The target is the HicB-like antitoxin of toxin-antitoxin system domain-containing protein from Lactobacillus.

Target sequence: MKKDLTYYMNLNYPTEFQKIVENDGETYYRVTIPKLPGLIAYGDTIDEGLVELEEAKKAWFSSCIRRNVKIPEPVQ

Starting antibody Fv, numbered sequentially along each chain, VH and VL: VH: QVQLVQSGAEVKKPGASVKVSCKASGYIFIDFYYHWVRQAPGQGLEWMGYIYPYNGETKYNEKFKGKATMTSDTSASTAYMELSSLRSDDTAVYYCARSRPNLGALDYWGQGTTVTVSS VL: DIVMTQSPSTLSASVGDRVTITCKASQSIDSFIAWYQQKPGKAPKLLISDTDILASGVPSRFSGSGSGTEFTLTISSLQPDDFATYFCQQDYSTPYTFGQGTKLEIK

In silico complex, binder last:
Amino acid sequence: MKKDLTYYMNLNYPTEFQKIVENDGETYYRVTIPKLPGLIAYGDTIDEGLVELEEAKKAWFSSCIRRNVKIPEPVQ
Amino acid sequence: QVQLVQSGAEVKKPGASVKVSCKASGYIFIDFYYHWVRQAPGQGLEWMGYIYPYNGETKYNEKFKGKATMTSDTSASTAYMELSSLRSDDTAVYYCARSRPNLGALDYWGQGTTVTVSS
Amino acid sequence: DIVMTQSPSTLSASVGDRVTITCKASQSIDSFIAWYQQKPGKAPKLLISDTDILASGVPSRFSGSGSGTEFTLTISSLQPDDFATYFCQQDYSTPYTFGQGTKLEIK
């Protein structure tokens, strides 16, 4: 069974959120997937961060698939 | 609201140096690579190199080795590029831009810094 | 260094037209190409990465295709906001290199 972009986009990766407070009081969220190092997204709200994460996943997975780089899968 | 804000325009004489800054906001500075791209008047775009502030890794286009020095200050969320021994053909707009780790596309760009070298 | 050659250098078109800009690499770059739009006095803006991945907020009338050494950017129905200069860029190997640009002008 060929694992394509749709396959990876439908996997449930554990996602971490970190609230960032800057010195000037600006706040936002850093959204990461521990299994996928370097895949990072940001948003002023958690929901905005998740939207950015979804777009970043598309580019990251597409690049990995085309390069034949193995993509870590979440533990079931 | 990702932003890259560069330092203002510079006018220099041949032989001088210039240091251009690129301040990041709206995200964690060390999560990304910072690239420098120049555009001479009426010309296309030329990649100069990058720095990865997380570990200090740099990569230079061989054309600019010895001319450009790329550094960063994590506490100020700022990347820098210093150009030495300026010549008239260094006159250009210098952009900073970022890329995600493991991806090479430049998703956000600073507004550019015009450096003019005049005799 | 990988040379990126764009064609045409200048393209005249009308609102509503379908336009195609081509970029040729001097060696295979697999799919590692990006496309940028630049308006006078402004920084380039990322449109497409990795051949055909549309950047966030970019209208769906922009699309990319190709593989290996030949790649295209297509605008399916030109809008007034699309008159600009377009650059391709390979990110396959350093030094990353740009095409010379294609100026898209109103006819």

Every structure and binding outcome here is computed rather than measured.

## VH Tyr52 to Phe

Q: VH Tyr52, in CDR-H2, has no steady contact with the target. True or false: swapping it to Phe changes predicted binding very little.

A: False; it improves greatly, and this variant becomes the running best. Phe52 packs against target Pro37 and Gly38, a loop that probably suits a ring without a hydroxyl. The pose shifts: VH Tyr54 reaches target Pro37 and VH Asn102 meets target Trp60, while VH Tyr27 leaves target Tyr28 and Tyr42.

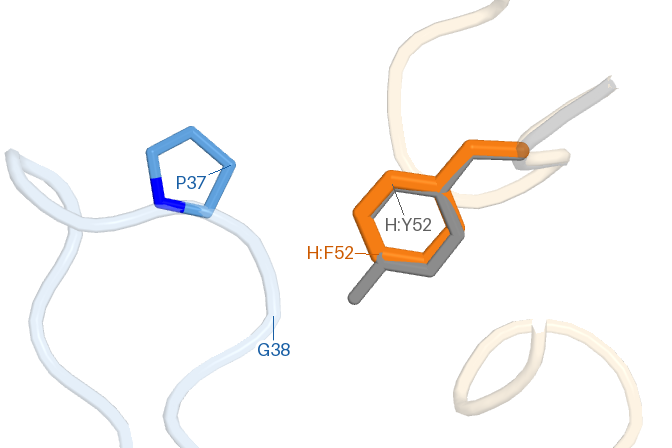
VH Tyr52 (gray, overlaid on the new pose) to Phe (orange), with target Pro37 and Gly38 (blue). These views use one predicted model apiece and draw its polar contacts as dashes; the text follows the consensus of the predictions, so the two can differ.

## VH Ile28 to Ser

Q: VH Ile28, in CDR-H1, rests on target strand residues Ile20 and Tyr28. In what direction, if any, would Ser move predicted binding?

A: Sharply downward. No reliable pose emerges. Serine is probably too small and polar to cover this hydrophobic patch.

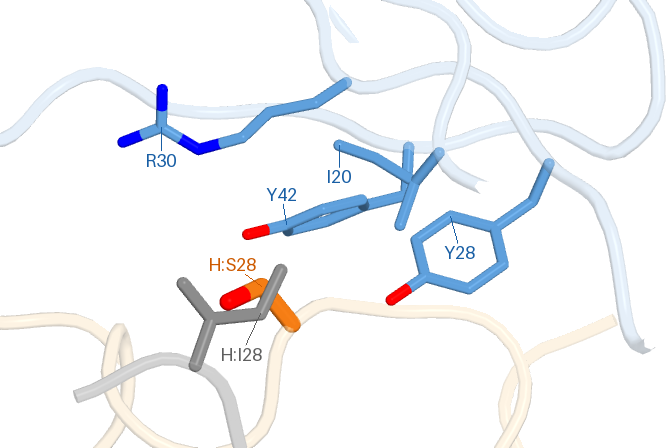
VH Ile28 to Ser, with target Ile20, Tyr28, Arg30 and Tyr42.

## VL Phe32 to Arg

Q: VL Phe32, in CDR-L1, lies against target helix residues Ser63, Arg66 and Arg67. For predicted binding, is the Arg variant an upgrade or a downgrade?

A: A large downgrade. The new arginine still touches target Arg67, but the like charges probably repel. The antibody shifts, and VH Phe52 loses target Pro37 and Gly38.

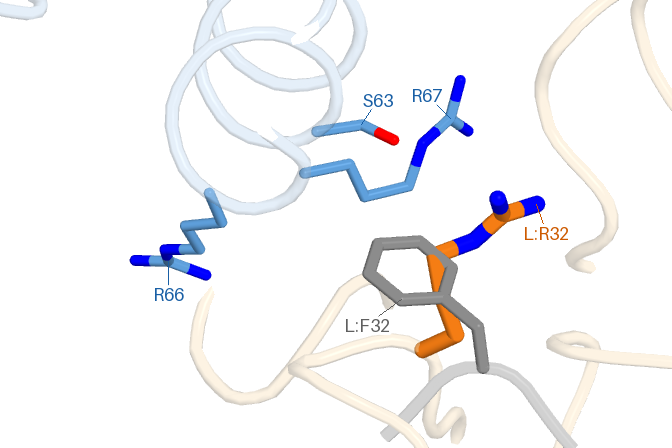
VL Phe32 to Arg, with target Ser63, Arg66 and Arg67.

## VH Ile30 to Val

Q: VH Ile30, in CDR-H1, only grazes target Arg30. True or false: compared with the running best, Val here changes predicted binding very little.

A: False; it deteriorates greatly. Valine makes no lasting contact with the target. Losing so faint a touch does not explain so large a drop.

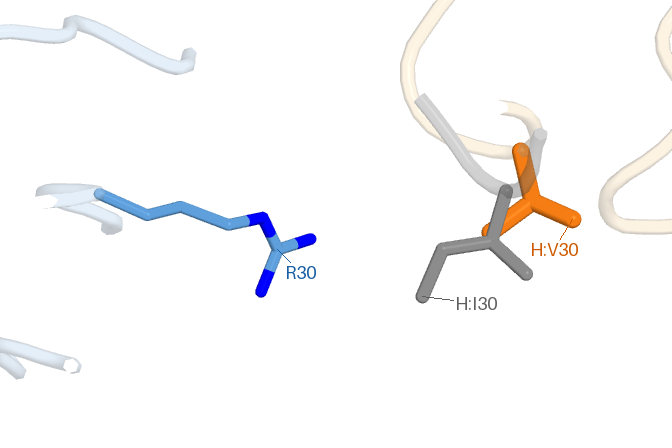
VH Ile30 to Val, with target Arg30.

## VH Ile28 to Gln

Q: Which way, if any, would predicted binding move when VH Ile28, against target Ile20 and Tyr28, becomes Gln?

A: Far downward. The antibody cannot be placed with confidence. Glutamine is longer than serine yet also fails, suggesting that the patch needs nonpolar character and not just reach.

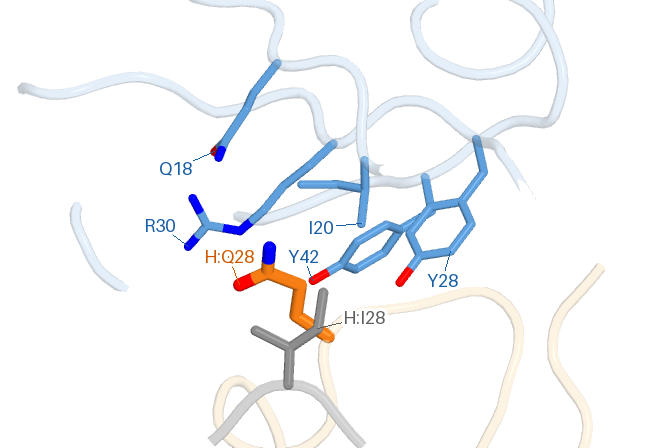
VH Ile28 to Gln, with target Gln18, Ile20 and Tyr28.

## VH Asn102 to Ile

Q: VH Asn102, in CDR-H3, touches target Trp60 and has a backbone hydrogen bond to target Arg67. Is the Ile variant a predicted upgrade or downgrade?

A: Neither; a sideways move, so Asn stays. Isoleucine keeps both contacts, adding packing on target Ala59 and a backbone hydrogen bond to target Ser63. VL Phe32 loses its own contact with Ser63, which may offset the gains.

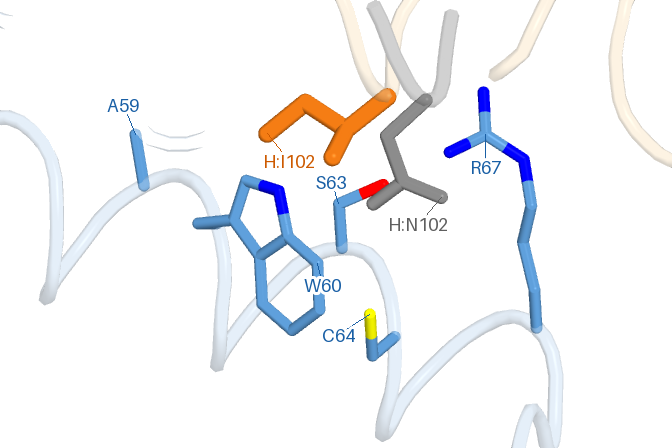
VH Asn102 to Ile, with target Ala59, Trp60, Ser63 and Arg67.

## VH Ile28 to Arg

Q: True or false: swapping VH Ile28 to Arg, where it meets target Ile20 and Tyr28, changes predicted binding very little.

A: False; it deteriorates severely. The complex has no dependable pose. A charged, flexible side chain seems no better than Ser or Gln at replacing compact hydrophobic packing.

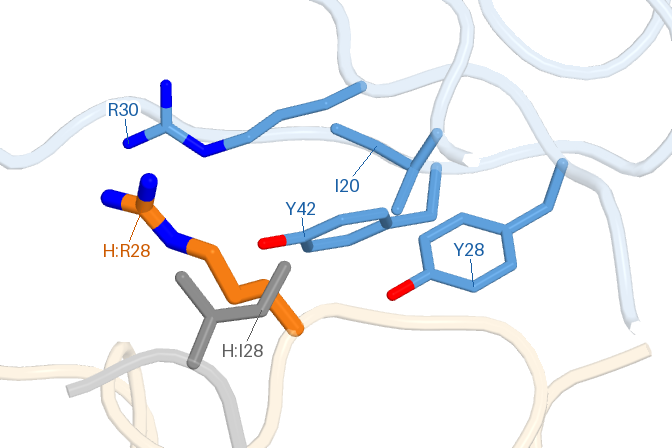
VH Ile28 to Arg, with target Ile20, Tyr28, Arg30 and Tyr42.

## VL Tyr92 to Glu

Q: VL Tyr92, in CDR-L3, leans on target Arg67. In what direction, if any, would Glu move predicted binding?

A: Steeply downward. No convincing pose is found, although the charges are opposite. Arginine also offers a flat face and an aliphatic stem, and the ring's packing against that residue may matter more than a possible salt bridge.

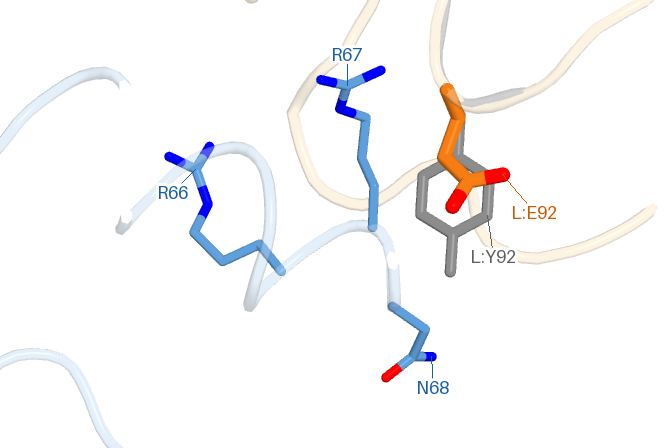
VL Tyr92 to Glu, overlaid on the earlier pose, with target Arg66, Arg67 and Asn68.

## VL Phe32 to Leu

Q: VL Phe32 spans target Ser63, Arg66 and Arg67. For predicted binding, is the Leu variant an upgrade or a downgrade?

A: A downgrade, though milder than with Arg. Leucine holds on to both target arginines but loses Ser63. Hydrophobicity apparently does part of the job, while the broad ring covers more of the helix.

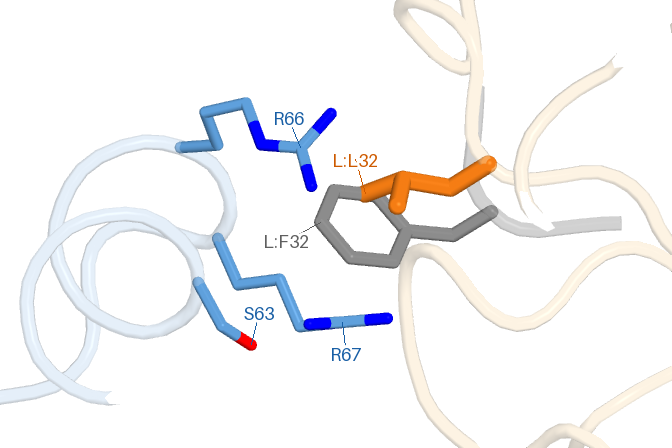
VL Phe32 to Leu, with target Ser63, Arg66 and Arg67.

## VH Pro101 to Ser

Q: VH Pro101, in CDR-H3, sits against target Gly38. True or false: compared with the running best, Ser here changes predicted binding very little.

A: False; it deteriorates greatly. The antibody's placement becomes uncertain. A small polar residue probably offers too little nonpolar surface for packing at this spot.

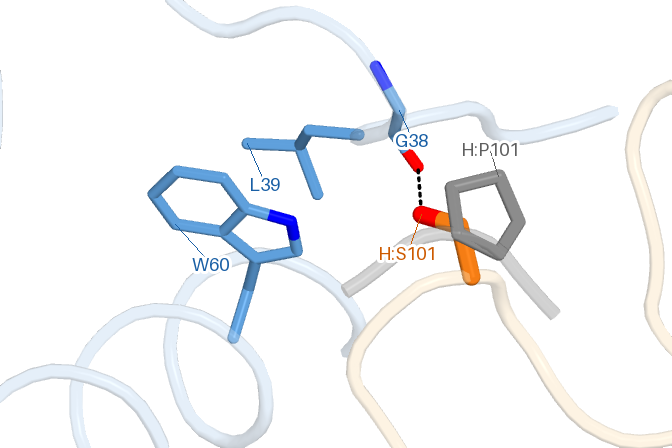
VH Pro101 to Ser, with target Gly38, Leu39 and Trp60.

## VL Ser31 to Gly

Q: VL Ser31, in CDR-L1, hydrogen-bonds to target Arg66. Which way, if any, would Gly move predicted binding?

A: Far downward. Glycine merely brushes Arg66, and the pose shifts: VH Tyr27 and Ile28 gain contacts with target Tyr42, but VH Phe52 leaves target Pro37 and Gly38. The serine's hydrogen bond may help hold the antibody's orientation.

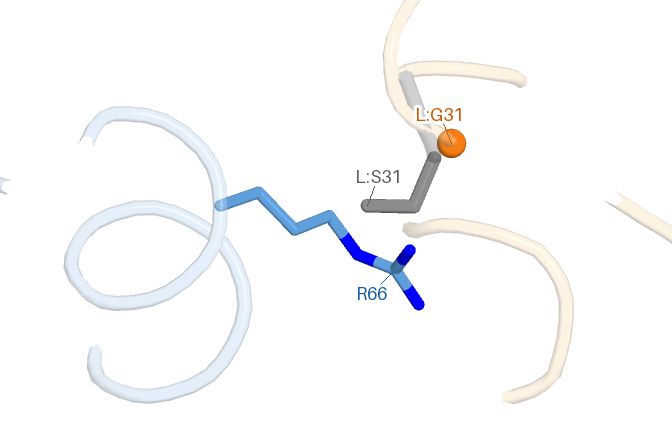
VL Ser31 to Gly, with the old binder overlaid on the new pose beside target Arg66.

## VH Asp31 to Tyr

Q: VH Asp31, in CDR-H1, packs against target Arg30 and Ile40, forms a salt bridge with that arginine and hydrogen-bonds to target Tyr42. Is the Tyr variant a predicted upgrade or downgrade?

A: A large downgrade. No trustworthy pose remains. Tyrosine cannot supply the negative charge, and its ring may crowd a site that fits a short acid.

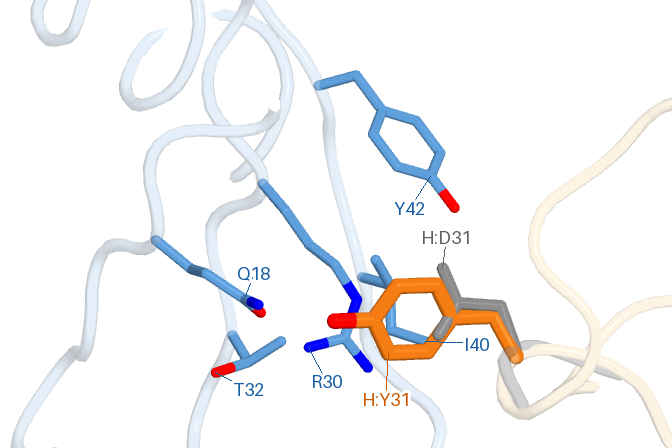
VH Asp31 to Tyr, overlaid on the earlier pose, with target Arg30, Ile40 and Tyr42.

## VH Asn102 to Pro

Q: VH Asn102 contacts target Trp60 and, through a backbone hydrogen bond, Arg67. True or false: swapping it to Pro changes predicted binding very little.

A: True, and the running best keeps Asn. Proline preserves both contacts and also touches target Ser63. With Asn, Ile and Pro faring alike, side-chain identity seems to matter little here.

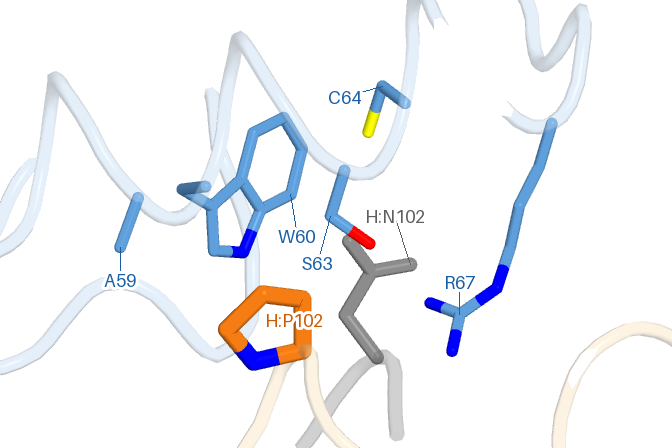
VH Asn102 to Pro, with target Trp60, Ser63 and Arg67.

## VL Tyr92 to Trp

Q: VL Tyr92 packs against target Arg67. In what direction, if any, would Trp move predicted binding?

A: Sharply downward. The variant has no well-defined pose. Since both Glu and Trp fail, the site probably depends on tyrosine's particular size and shape, or perhaps its hydroxyl; an aromatic ring alone seems insufficient.

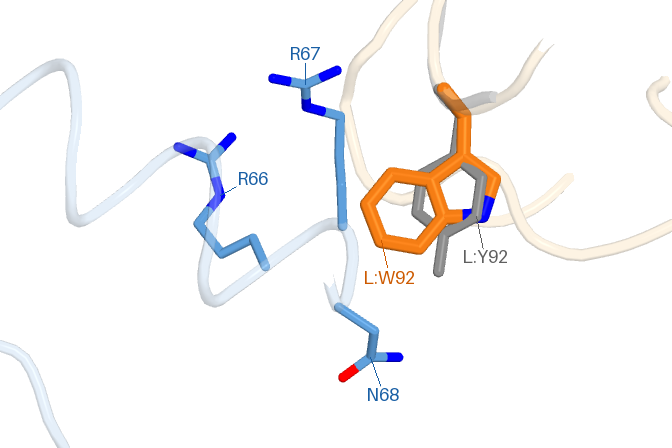
VL Tyr92 to Trp, overlaid on the earlier pose, with target Arg66, Arg67 and Asn68.

## VL Asp30 to Tyr

Q: VL Asp30, in CDR-L1, forms a salt bridge with target Arg66. For predicted binding, is the Tyr variant an upgrade or a downgrade?

A: A large downgrade. The antibody finds no reliable placement. As at VH Asp31, the likely cost is taking an acidic partner away from a target arginine, though the added bulk may contribute.

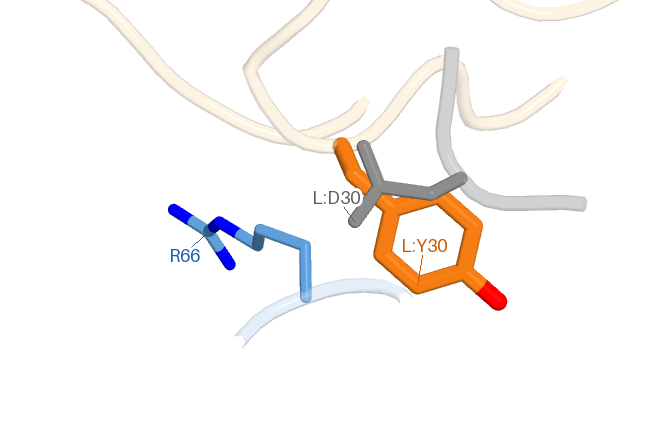
VL Asp30 to Tyr, with target Arg66.

## VL Phe32 to Asp

Q: True or false: swapping VL Phe32 to Asp, against target Ser63, Arg66 and Arg67, changes predicted binding very little.

A: False; it deteriorates greatly. The pose is left unresolved. Either charge does much worse than Phe, and Leu falls between, so this position appears to need nonpolar coverage even beside arginines.

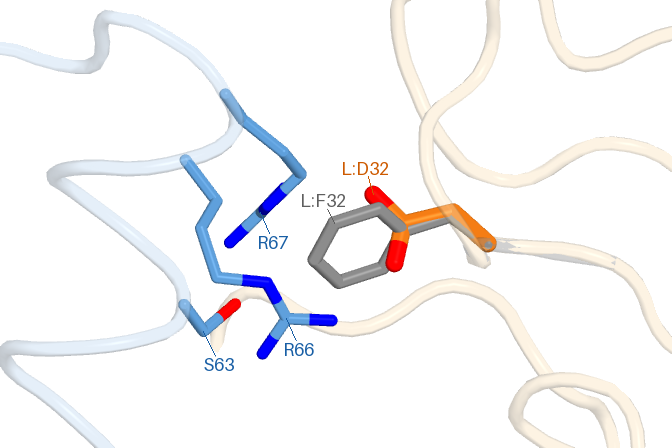
VL Phe32 to Asp, overlaid on the earlier pose, with target Ser63, Arg66 and Arg67.

## VH Asn55 to Val

Q: VH Asn55, in CDR-H2, just skims target Pro37. In what direction, if any, would Val move predicted binding?

A: No direction; it stays about level, and Asn is retained. Valine does pack against Pro37, but the contact may be too peripheral to matter, with VH Phe52 and Tyr54 already on that proline.

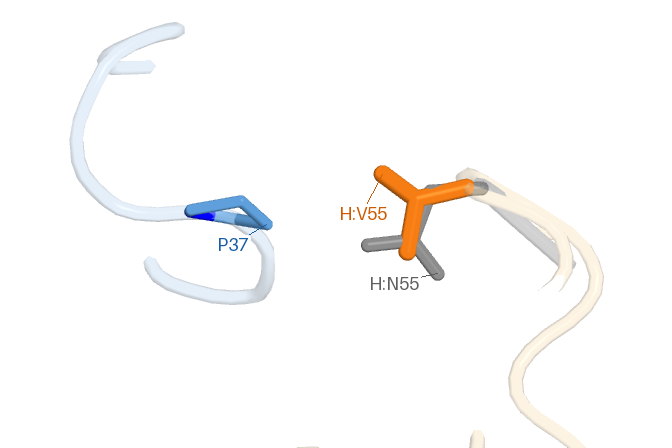
VH Asn55 to Val, with target Pro37.

## VH Pro101 to Trp

Q: VH Pro101 rests on target Gly38. For predicted binding, is the Trp variant an upgrade or a downgrade?

A: An upgrade, and it becomes the running best. Tryptophan hydrogen-bonds to the backbone of target Gly38 and packs against target Ala59 and Trp60. Its large ring probably helps by bridging loop and helix, which Ser is too small to do. Nearby, VH Arg100 gains a hydrogen bond to the backbone of target Ile40 and VH Leu103 meets target Arg67, while VH Asn102 gives up its Trp60 packing and its backbone bond to Arg67.

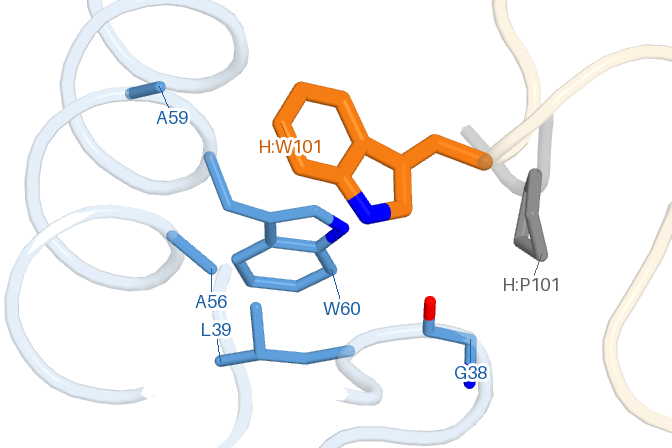
VH Pro101 to Trp, with target Gly38, Ala59 and Trp60.

## What the target wants

The best design overall carries VH Tyr52 to Phe and VH Pro101 to Trp. It is predicted to bind far better than the start, with moderate confidence in the modelled interface.

Final design: VH: QVQLVQSGAEVKKPGASVKVSCKASGYIFIDFYYHWVRQAPGQGLEWMGYIFPYNGETKYNEKFKGKATMTSDTSASTAYMELSSLRSDDTAVYYCARSRWNLGALDYWGQGTTVTVSS VL: DIVMTQSPSTLSASVGDRVTITCKASQSIDSFIAWYQQKPGKAPKLLISDTDILASGVPSRFSGSGSGTEFTLTISSLQPDDFATYFCQQDYSTPYTFGQGTKLEIK

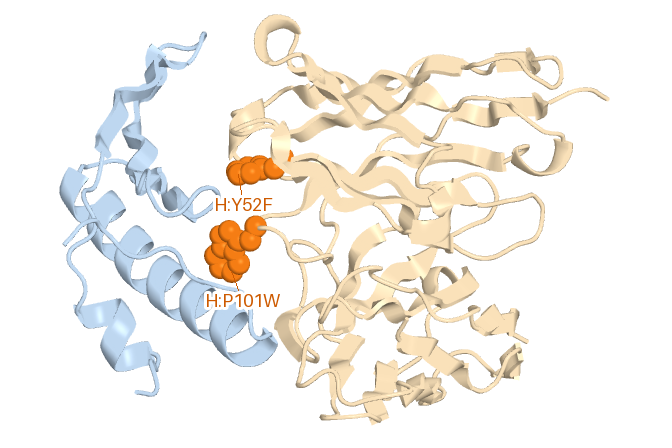
The whole final complex, target in pale blue and binder in pale orange, with VH Phe52 and Trp101 as orange spheres.

On the target's strands, the predictions favor a hydrophobic VH Ile28 against Ile20 and a short acid, VH Asp31, against Arg30, Ile40 and Tyr42. At the target loop holding Pro37 and Gly38, they favor aromatic rings: VH Phe52, accompanied by VH Tyr54, and VH Trp101, which also reaches target Ala59 and Trp60.

Around target Arg66 and Arg67, they favor a division of labor. VL Asp30 supplies the charge, VL Ser31 a hydrogen bond, and VL Phe32 and Tyr92 the packing. VH positions 55 and 102 tolerate the swaps tried, but their extra contacts bring no predicted gain.

The predictions argue against polar or charged residues at VH 28, Ser at VH 101, and trimming VH Ile30 or VL Ser31. They also disfavor replacing either of those aspartates with Tyr, enlarging VL Tyr92 to Trp, or trading the VL rings for charges, even charges opposite to the neighboring arginines.